The target was a PTS EIIB type-1 domain-containing protein from Gammaproteobacteria.

Target sequence: MVSLKSFLHHVTRPQPATTQTLTEEEREQIARLVADFGGQENIESVDACMTRLRVKVKELTRVDTEALQSEGALGVIILGQEVHAIFGKQSDALRKLLDERFRNA

Starting binder sequence: SDEEEIKEELIDPILVLDILLIKINKKAKKKELSKDIVEKVEKYLIKLEEEFDKVLEKPDADNIEEIIEEFYDLIDIFAKLLS

This is the structural model for those sequences.
């Protein structure tokens, strides 16, 4: 039986910051998400709560809500200029990948 | 940690609220609910999530119990709008 300490060490060990790279699949996933929100120029900010990826956009009409659901969102809620895609527990991870993409671009 | 434990307790109720809100918005699109009512319940959810963030910053047993109860009360409100 794997101890809790050994399990947490295995799954929570961070990679060194200087070697952090995105996989090909992660790059493709993020590119699709950006396109689904109407492109990088349409995205004003990215945030997450416990269950939703929250993206403020300039033009709601450029957001493809059906594509977001194809990406794994259980649904999409529009709150003003914010698009809330329900990715559940994956929401904060997707937010981090989007933040890294935009900061490195 | 206490923060992660509280989050694990509320993840499922909040997902229920998300799904019910999708259904509420569909009902409003069919004009079976007023947009004013939908806007109010959406604002209530956002306000409750902001209060939850404050509870996580300074956890207190009474506030934790109260916020959990408020999320479940909101589920009842959303369910009644759909009935």
């Amino acid at each position: 039986m794997v101890s809790l300490k050994s399990f947490l060490h295995h799954v929570t060990r961070p990679q060194p910051a200087t070697t952090q790279t995105l996989t090909e699949e992660e790059r493709e996933q993020i590119a699709r998400l950006v396109a689904d929100f109407g492109g990088q120029e349409n995205i004003e900010s990215v945030d997450a709560c416990m269950t939703r990826l929250r993206v403020k956009v300039k033009e709601l009409t450029r957001v493809d809500t059906e594509a977001l659901q194809s990406e794994g969102a259980l649904g999409v809620i529009i709150l003003g200029q914010e698009v809330h895609a329900i990715f559940g527990k994956q929401s904060d991870a997707l937010r981090k990948l989007l933040d890294e993409r935009f900061r490195n671009a | 940690s206490d923060e992660e434990e509280i989050k694990e307790e509320l993840i499922d109720p909040i997902l229920v609220l998300d799904i019910l809100l999708i259904k509420i918005n569909k009902k409003a699109k069919k004009k079976e609910l007023s947009k004013d009512i939908v806007e109010k319940v959406e604002k209530y959810l956002i306000k409750l999530e902001e209060e939850f963030d404050k509870v996580l910053e300074k956890p207190d047993a009474d506030n934790i119990e109260e916020i959990i109860e408020e999320f479940y009360d909101l589920i009842d409100i959303f369910a009644k709008l759909l009935s």

Every structure and binding outcome here came from prediction, and none from measurement.

The first step put alanine in place of Ile14, a residue on the binder's first helix that lay against the target's Met50 and Thr51. The predicted effect was positive, and the variant became the incumbent. Ala14 only grazed those same residues, so added contact did not explain the gain. Possibly the β-branched isoleucine had fitted awkwardly, or alanine's preference for helices helped.

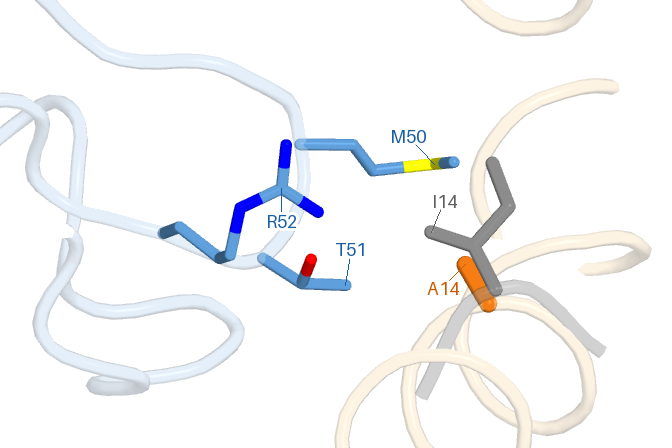
Alanine in place of the binder's Ile14, with the old side chain gray, the new one orange, and the target's Met50, Thr51 and Arg52 blue. Only one of the repeated predictions is pictured each time, with dashes for its possible hydrogen bonds; only those that persist from model to model count as bonds in the text.

Next came valine in place of both Ile22 and Glu49. On the first helix, Ile22 had covered the target's Gly75, Ile77 and Ile86; on the second, Glu49 had formed a salt bridge with the target's Arg52. The pair was computed to be strongly unfavorable. Val22 still reached Gly75 and Ile77, but Val49 hardly met the target's Arg52 and His84. Losing the charge pair was a plausible cause, and a new bridge from the binder's Asp53 to the target's Arg54 did not rescue the design.

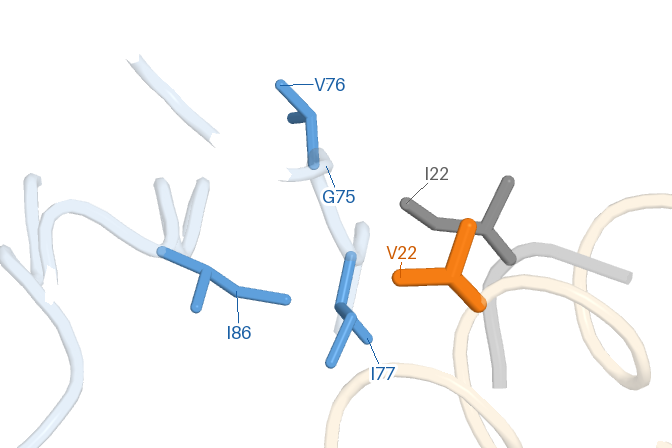
Valine in place of Ile22 near the target's Gly75, Val76, Ile77 and Ile86, with the old binder superposed on the new pose.

The third step introduced arginine in place of Asp18 and tyrosine in place of Glu42. From the first helix, Asp18 had hydrogen-bonded to the target's Thr51, paired with its Arg52 and touched its Ile86, while Glu42, on the second, rested on the target's Leu79. By the model, this variant was far less likely to bind. It had no reliable pose to inspect. Arginine facing Arg52 could have turned attraction into repulsion, though the two mutations' effects could not be separated.

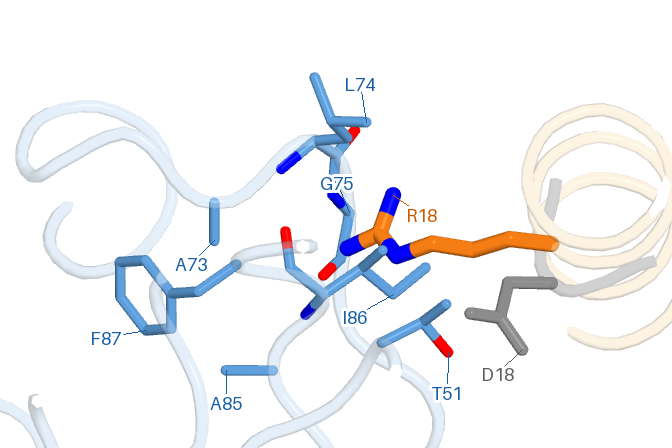
Arginine in place of Asp18, superposed on the earlier pose, with the target's Thr51, Leu74, Gly75 and Ile86 among the residues drawn.

Valine in place of Ile11 was then combined with proline in place of Ala14, both on the first helix. Ile11 had leaned on the target's Met50 and Lys89, and Ala14 had brushed its Met50 and Thr51. The predicted effect was sharply negative, and the binder could not be placed with confidence. Proline lacks the amide hydrogen that a helix uses and may have distorted this stretch, although the shorter valine could also have contributed.

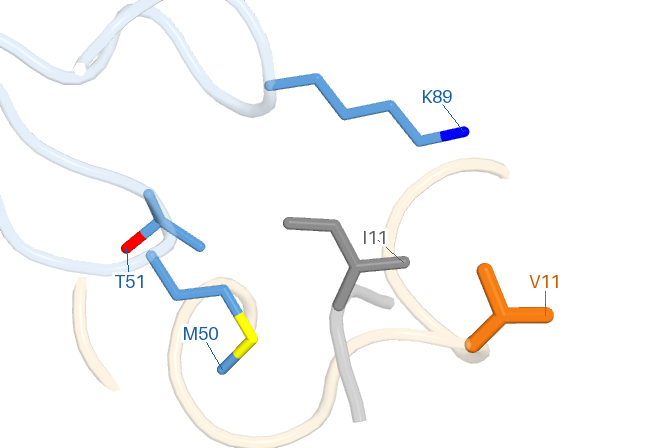
Valine in place of Ile11, overlaid on the earlier pose beside the target's Met50, Thr51 and Lys89.

The fifth step put glutamine in place of Asn25, which skimmed the target's Ile77 from the first helix, and serine in place of Asp36, a second-helix residue with no persistent target contact. Together they were computed to be favorable, and both were carried forward. Gln25 made light contact along the target's strand at Ile77, Ile78 and Leu79, while Ser36 stayed out of the interface. Glutamine's longer reach may have helped, but neither mutation was tested alone.

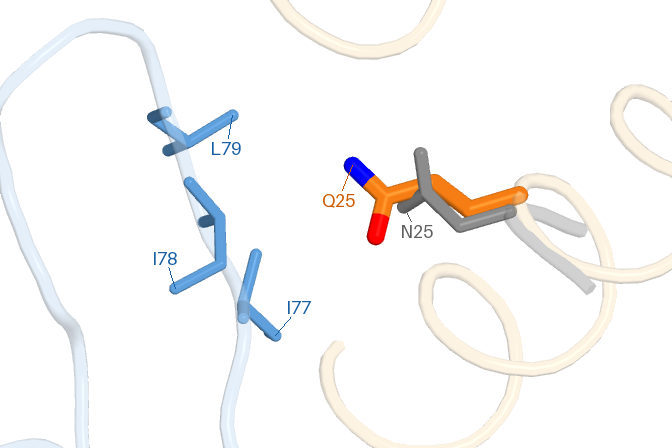
Glutamine in place of Asn25, alongside the target's Ile77, Ile78 and Leu79.

Serine in place of Ile19 altered a first-helix position that had only glancing contact with the target's Leu74 and Ile86. The predicted effect was roughly neutral, so the incumbent stayed. Ser19 had no lasting contact with the target, which suggested that the isoleucine had contributed little there.

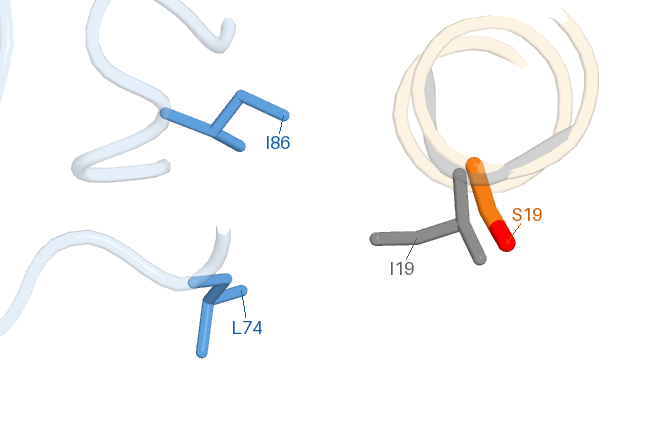
Serine in place of Ile19, shown with the target's Leu74 and Ile86.

The seventh step brought tyrosine in place of Ile11 and valine in place of Ile22. In the incumbent, Ile11 sat against the target's Met50 and Lys89, and Ile22 against its Gly75 and Ile77. This design was more likely to bind, by the model, and took over as incumbent. Tyr11 lay across the target's Thr51, Gly88 and Lys89 and hydrogen-bonded to the Lys89 backbone, while Val22 kept the isoleucine's partners.

Elsewhere, the binder's Leu15 and Gln25 settled onto the target's Leu74 and Ile77, respectively. The binder's Glu8 lost its salt bridge to Lys89, and its Leu10 left Met50. Tyrosine offers both a broad ring and a hydroxyl to an exposed loop, so it seemed the likelier contributor, though no variant isolated it.

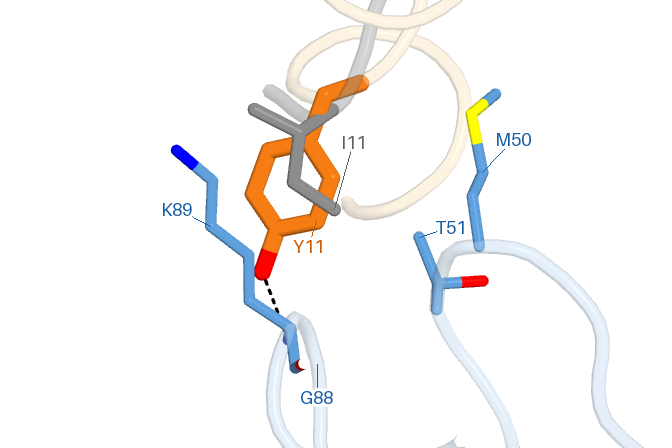
Tyrosine in place of Ile11, among the target's Met50, Thr51, Gly88 and Lys89.

Alanine then went in place of both Asp18 and Glu49. Each acid had formed a salt bridge with the target's Arg52, and Asp18 also engaged the target's Thr51, Ile77 and Ile86. The computed result was highly unfavorable, with no dependable pose. The simplest reading was that Arg52 needed acidic partners, although the cost could not be divided between the two positions.

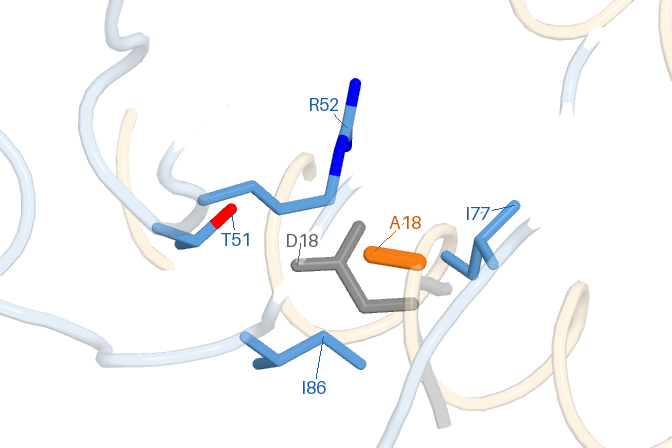
Alanine in place of Asp18, superposed on the earlier pose with the target's Thr51, Arg52, Ile77 and Ile86.

The ninth step was a single mutation, phenylalanine in place of Glu42, whose side chain had rested on the target's Leu79. It made the binder much less likely to bind, by the model, and no convincing pose emerged. An aromatic ring might seem a natural neighbor for leucine, and the old contact did not explain the loss. Either the ring's bulk or the missing negative charge could have mattered.

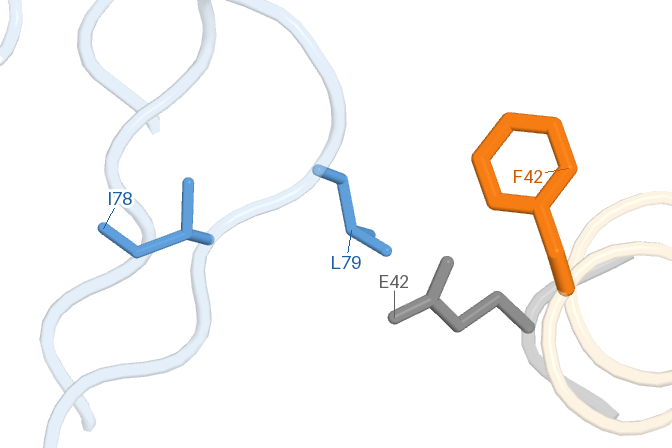
Phenylalanine in place of Glu42, overlaid on the earlier pose next to the target's Ile78 and Leu79.

Lysine in place of the binder's Glu50 reversed a charge on the second helix, at a position without sustained target contact. The prediction was essentially unchanged, and the mutation was not kept. Lys50 likewise stayed clear of the target, which probably explained the tolerance.

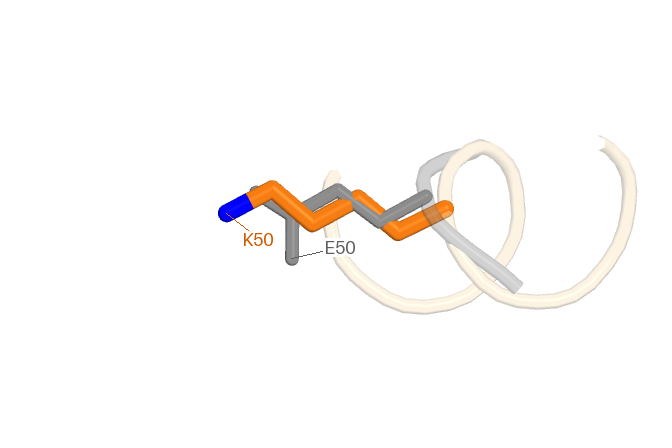
Lysine in place of the binder's Glu50, with no target residue near enough to draw.

The next step placed tyrosine at two sites: in place of Val22, which contacted the target's Gly75 and Ile77, and in place of Glu42, which contacted its Leu79. A large negative effect was predicted, and the binding pose was uncertain. Tyr22 may have crowded the target's strand. However, an aromatic residue at binder position 42 had already been damaging alone, so Tyr22 need not have been responsible.

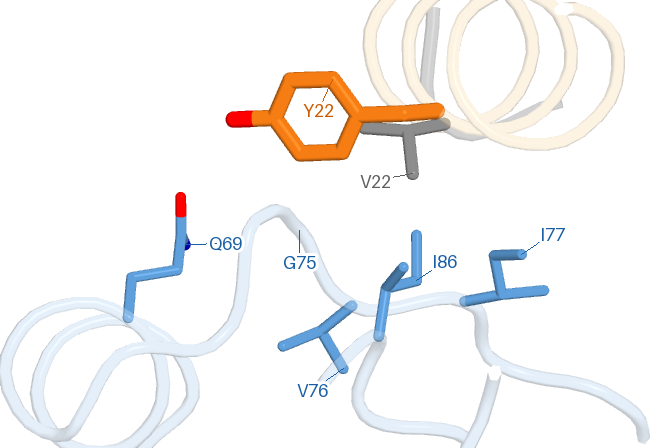
Tyrosine in place of Val22, superposed on the earlier pose with the target's Gln69, Gly75, Val76, Ile77 and Ile86.

Isoleucine returned in place of Val22 in the twelfth step, together with lysine in place of Glu49. The valine had touched the target's Gly75 and Ile77, and the glutamate had paired with its Arg52. By the model, binding became far less likely. Ile22 kept the valine's contacts, while Lys49 hydrogen-bonded to the target's Thr51 but brought a positive charge close to Arg52. Packing also rearranged, with the binder's Ile46 and Leu56 replacing its Glu42 and Phe52 on the target's Leu79 and Met50. Repulsion in place of a salt bridge seemed the most probable cause.

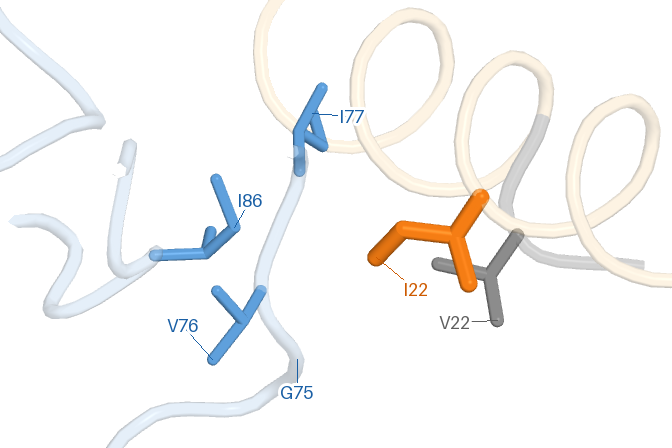
Isoleucine in place of Val22 beside the target's Gly75, Val76, Ile77 and Ile86, with the old binder overlaid on the new pose.

Leucine in place of Ala14 revisited the position that lightly touched the target's Met50 and Thr51. This was computed to be about neutral, and alanine remained. Leu14 made fuller contact with both residues, and the binder's Ile46 reached the target's Leu79, with no evident benefit. Since leucine was tolerated, the earlier gain from removing isoleucine was unlikely to have been a matter of size alone; shape or helix preference fitted better.

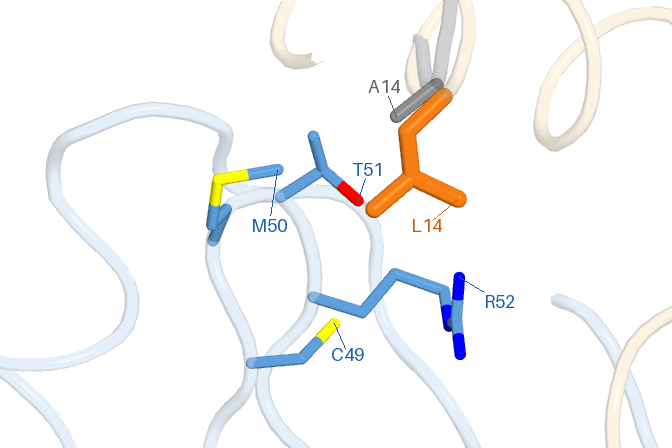
Leucine in place of Ala14, near the target's Cys49, Met50, Thr51 and Arg52.

The fourteenth step paired phenylalanine in place of Leu15 with isoleucine in place of Leu45. Leu15, on the first helix, had nestled against the target's Thr51 and Leu74, whereas Leu45, on the second, just reached its Arg52. The predicted effect was negative. Phe15 added contact with the target's Ile86, Ile45 brushed its Leu79, and the binder's Glu49 gained a salt bridge to the target's Arg54. These contacts did not account for the decline, which might have reflected the fit of the ring or β-branching within the helix.

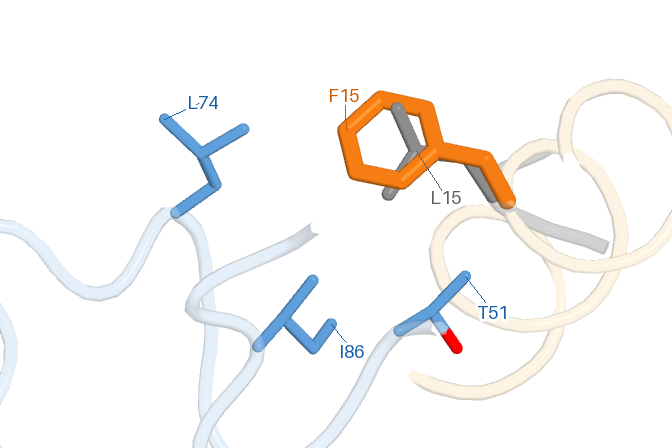
Phenylalanine in place of Leu15, with the target's Thr51, Leu74 and Ile86.

Proline in place of Ala14 was tried again, now with valine in place of Phe52. Ala14 had grazed the target's Met50 and Thr51, and Phe52 had pressed against Met50 from the second helix. The combination was computed to be very unfavorable. Pro14 kept the faint contacts, Val52 scarcely reached Met50, and the binder's Leu15 came off the target's Leu74. A strained helix and poorer cover for the methionine were both credible explanations.

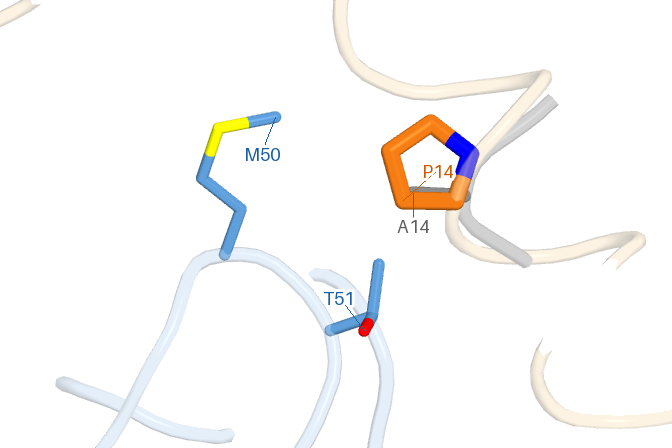
Proline in place of Ala14, next to the target's Met50 and Thr51.

Serine in place of Tyr11 and alanine in place of Phe52 followed. The tyrosine had spanned the target's Thr51, Gly88 and Lys89, with its hydrogen bond to the backbone, and the phenylalanine had covered the target's Met50. The variant was less likely to bind, by the model. Ser11 retained only a slight touch on Thr51, and Ala52 had no stable contact, although the binder's Leu10 moved onto Met50. The lost aromatic packing and hydrogen bond probably mattered, in unknown proportions.

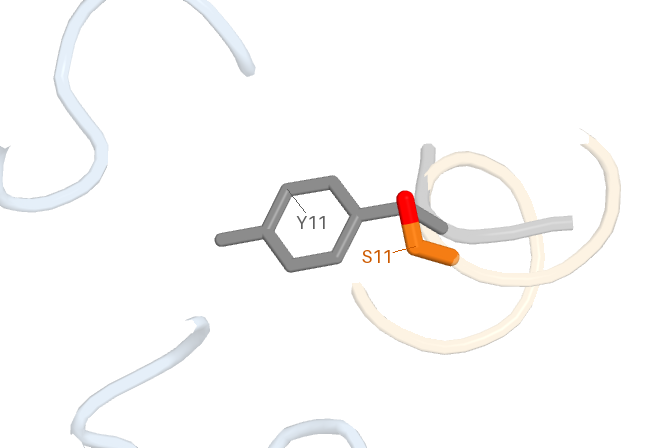
Serine in place of Tyr11, with the old binder superposed on the new pose and no target residue close enough to draw.

The seventeenth step changed only the second-helix partner of the target's Arg52, with arginine in place of Glu49. Its predicted effect was strongly negative. Like lysine before it, Arg49 hydrogen-bonded to the target's Thr51 while sitting near the like charge of Arg52, and packing on the target's Leu79 again passed from the binder's Glu42 to its Ile46. This isolated position 49 and supported a need for an acid there, consistent with the valine, alanine and lysine variants.

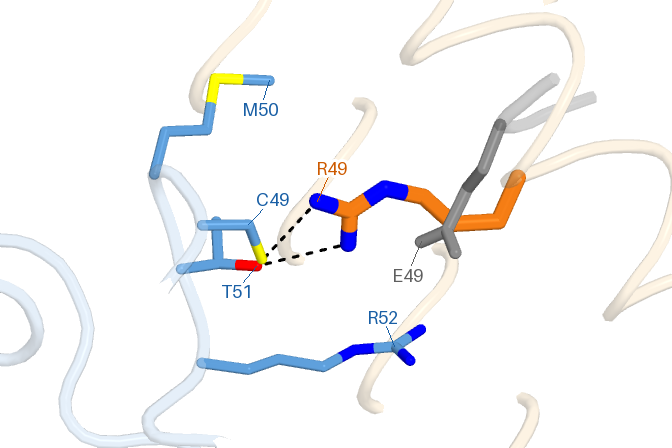
Arginine in place of Glu49 near the target's Cys49, Met50, Thr51 and Arg52, with the old binder overlaid on the new pose.

Tyrosine was then put in place of Lys7, which lay against the target's Met50 near the start of the first helix. The model made this variant far less likely to bind. Tyr7 still contacted Met50, but the binder's pose shifted. The retained contact did not explain the loss; perhaps a rigid ring could not fit where the flexible lysine had.

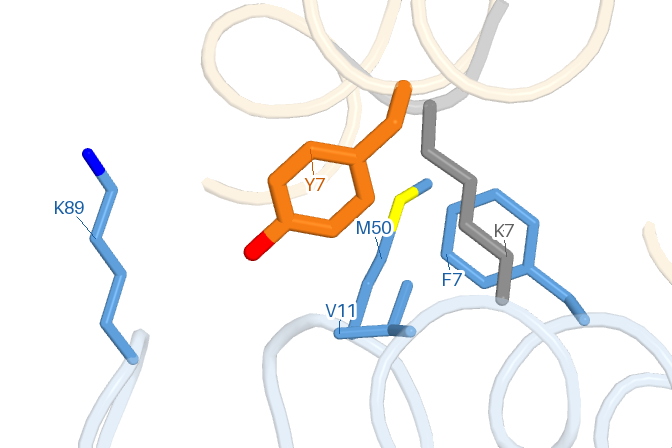
Tyrosine in place of the binder's Lys7 near the target's Phe7, Val11, Met50 and Lys89, with the old binder superposed on the new pose.

The best design overall was the incumbent from the seventh step, carrying Tyr11, Ala14, Val22, Gln25 and Ser36. By the model, it was far more likely to bind than the starting design, and its interface was predicted with confidence.

Final binder sequence: SDEEEIKEELYDPALVLDILLVKIQKKAKKKELSKSIVEKVEKYLIKLEEEFDKVLEKPDADNIEEIIEEFYDLIDIFAKLLS

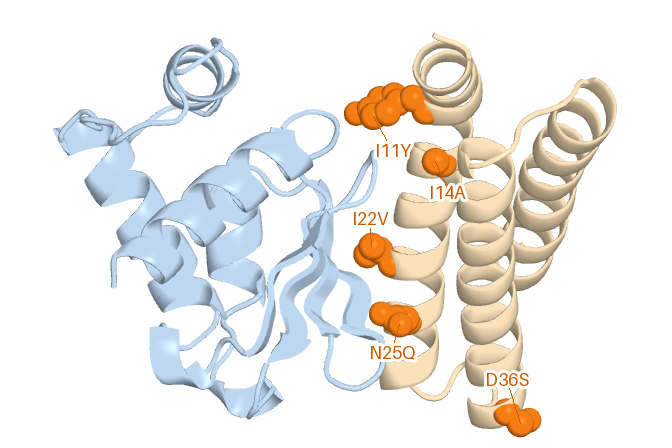
The whole final complex, with the target pale blue, the binder pale orange, and side chains that differ from the start as orange spheres.

The predictions favored a binder that met the target's Arg52 with acids, Asp18 and Glu49, with Asp18 also hydrogen-bonding to the target's Thr51. The evidence was most direct for Glu49, since Asp18 was never changed alone. Around this polar center they favored aliphatic side chains of modest size: the binder's Leu15 on the target's Thr51 and Leu74, Leu21 on its Ile77, and Val22 on its Gly75 and Ile77. Toward either end, the binder's Tyr11 and Gln25 combined packing with hydrogen bonds to the target's backbone, at Lys89 and Ile78 respectively, though each had arrived with another mutation. The binder's flexible Lys7 and aromatic Phe52 covered the target's Met50, and its Glu42 rested on the target's Leu79.

The clearest things to avoid, by these predictions, were a positive charge at binder position 49 and aromatic rings at positions 7 and 42. Proline at 14, loss of the acid at 18 and small residues at 52 also fared poorly, though only ever tested in pairs of mutations. Extra contact alone was no guarantee of improvement: the predictions favored matched charges and side chains suited to both the helix and the target's surface.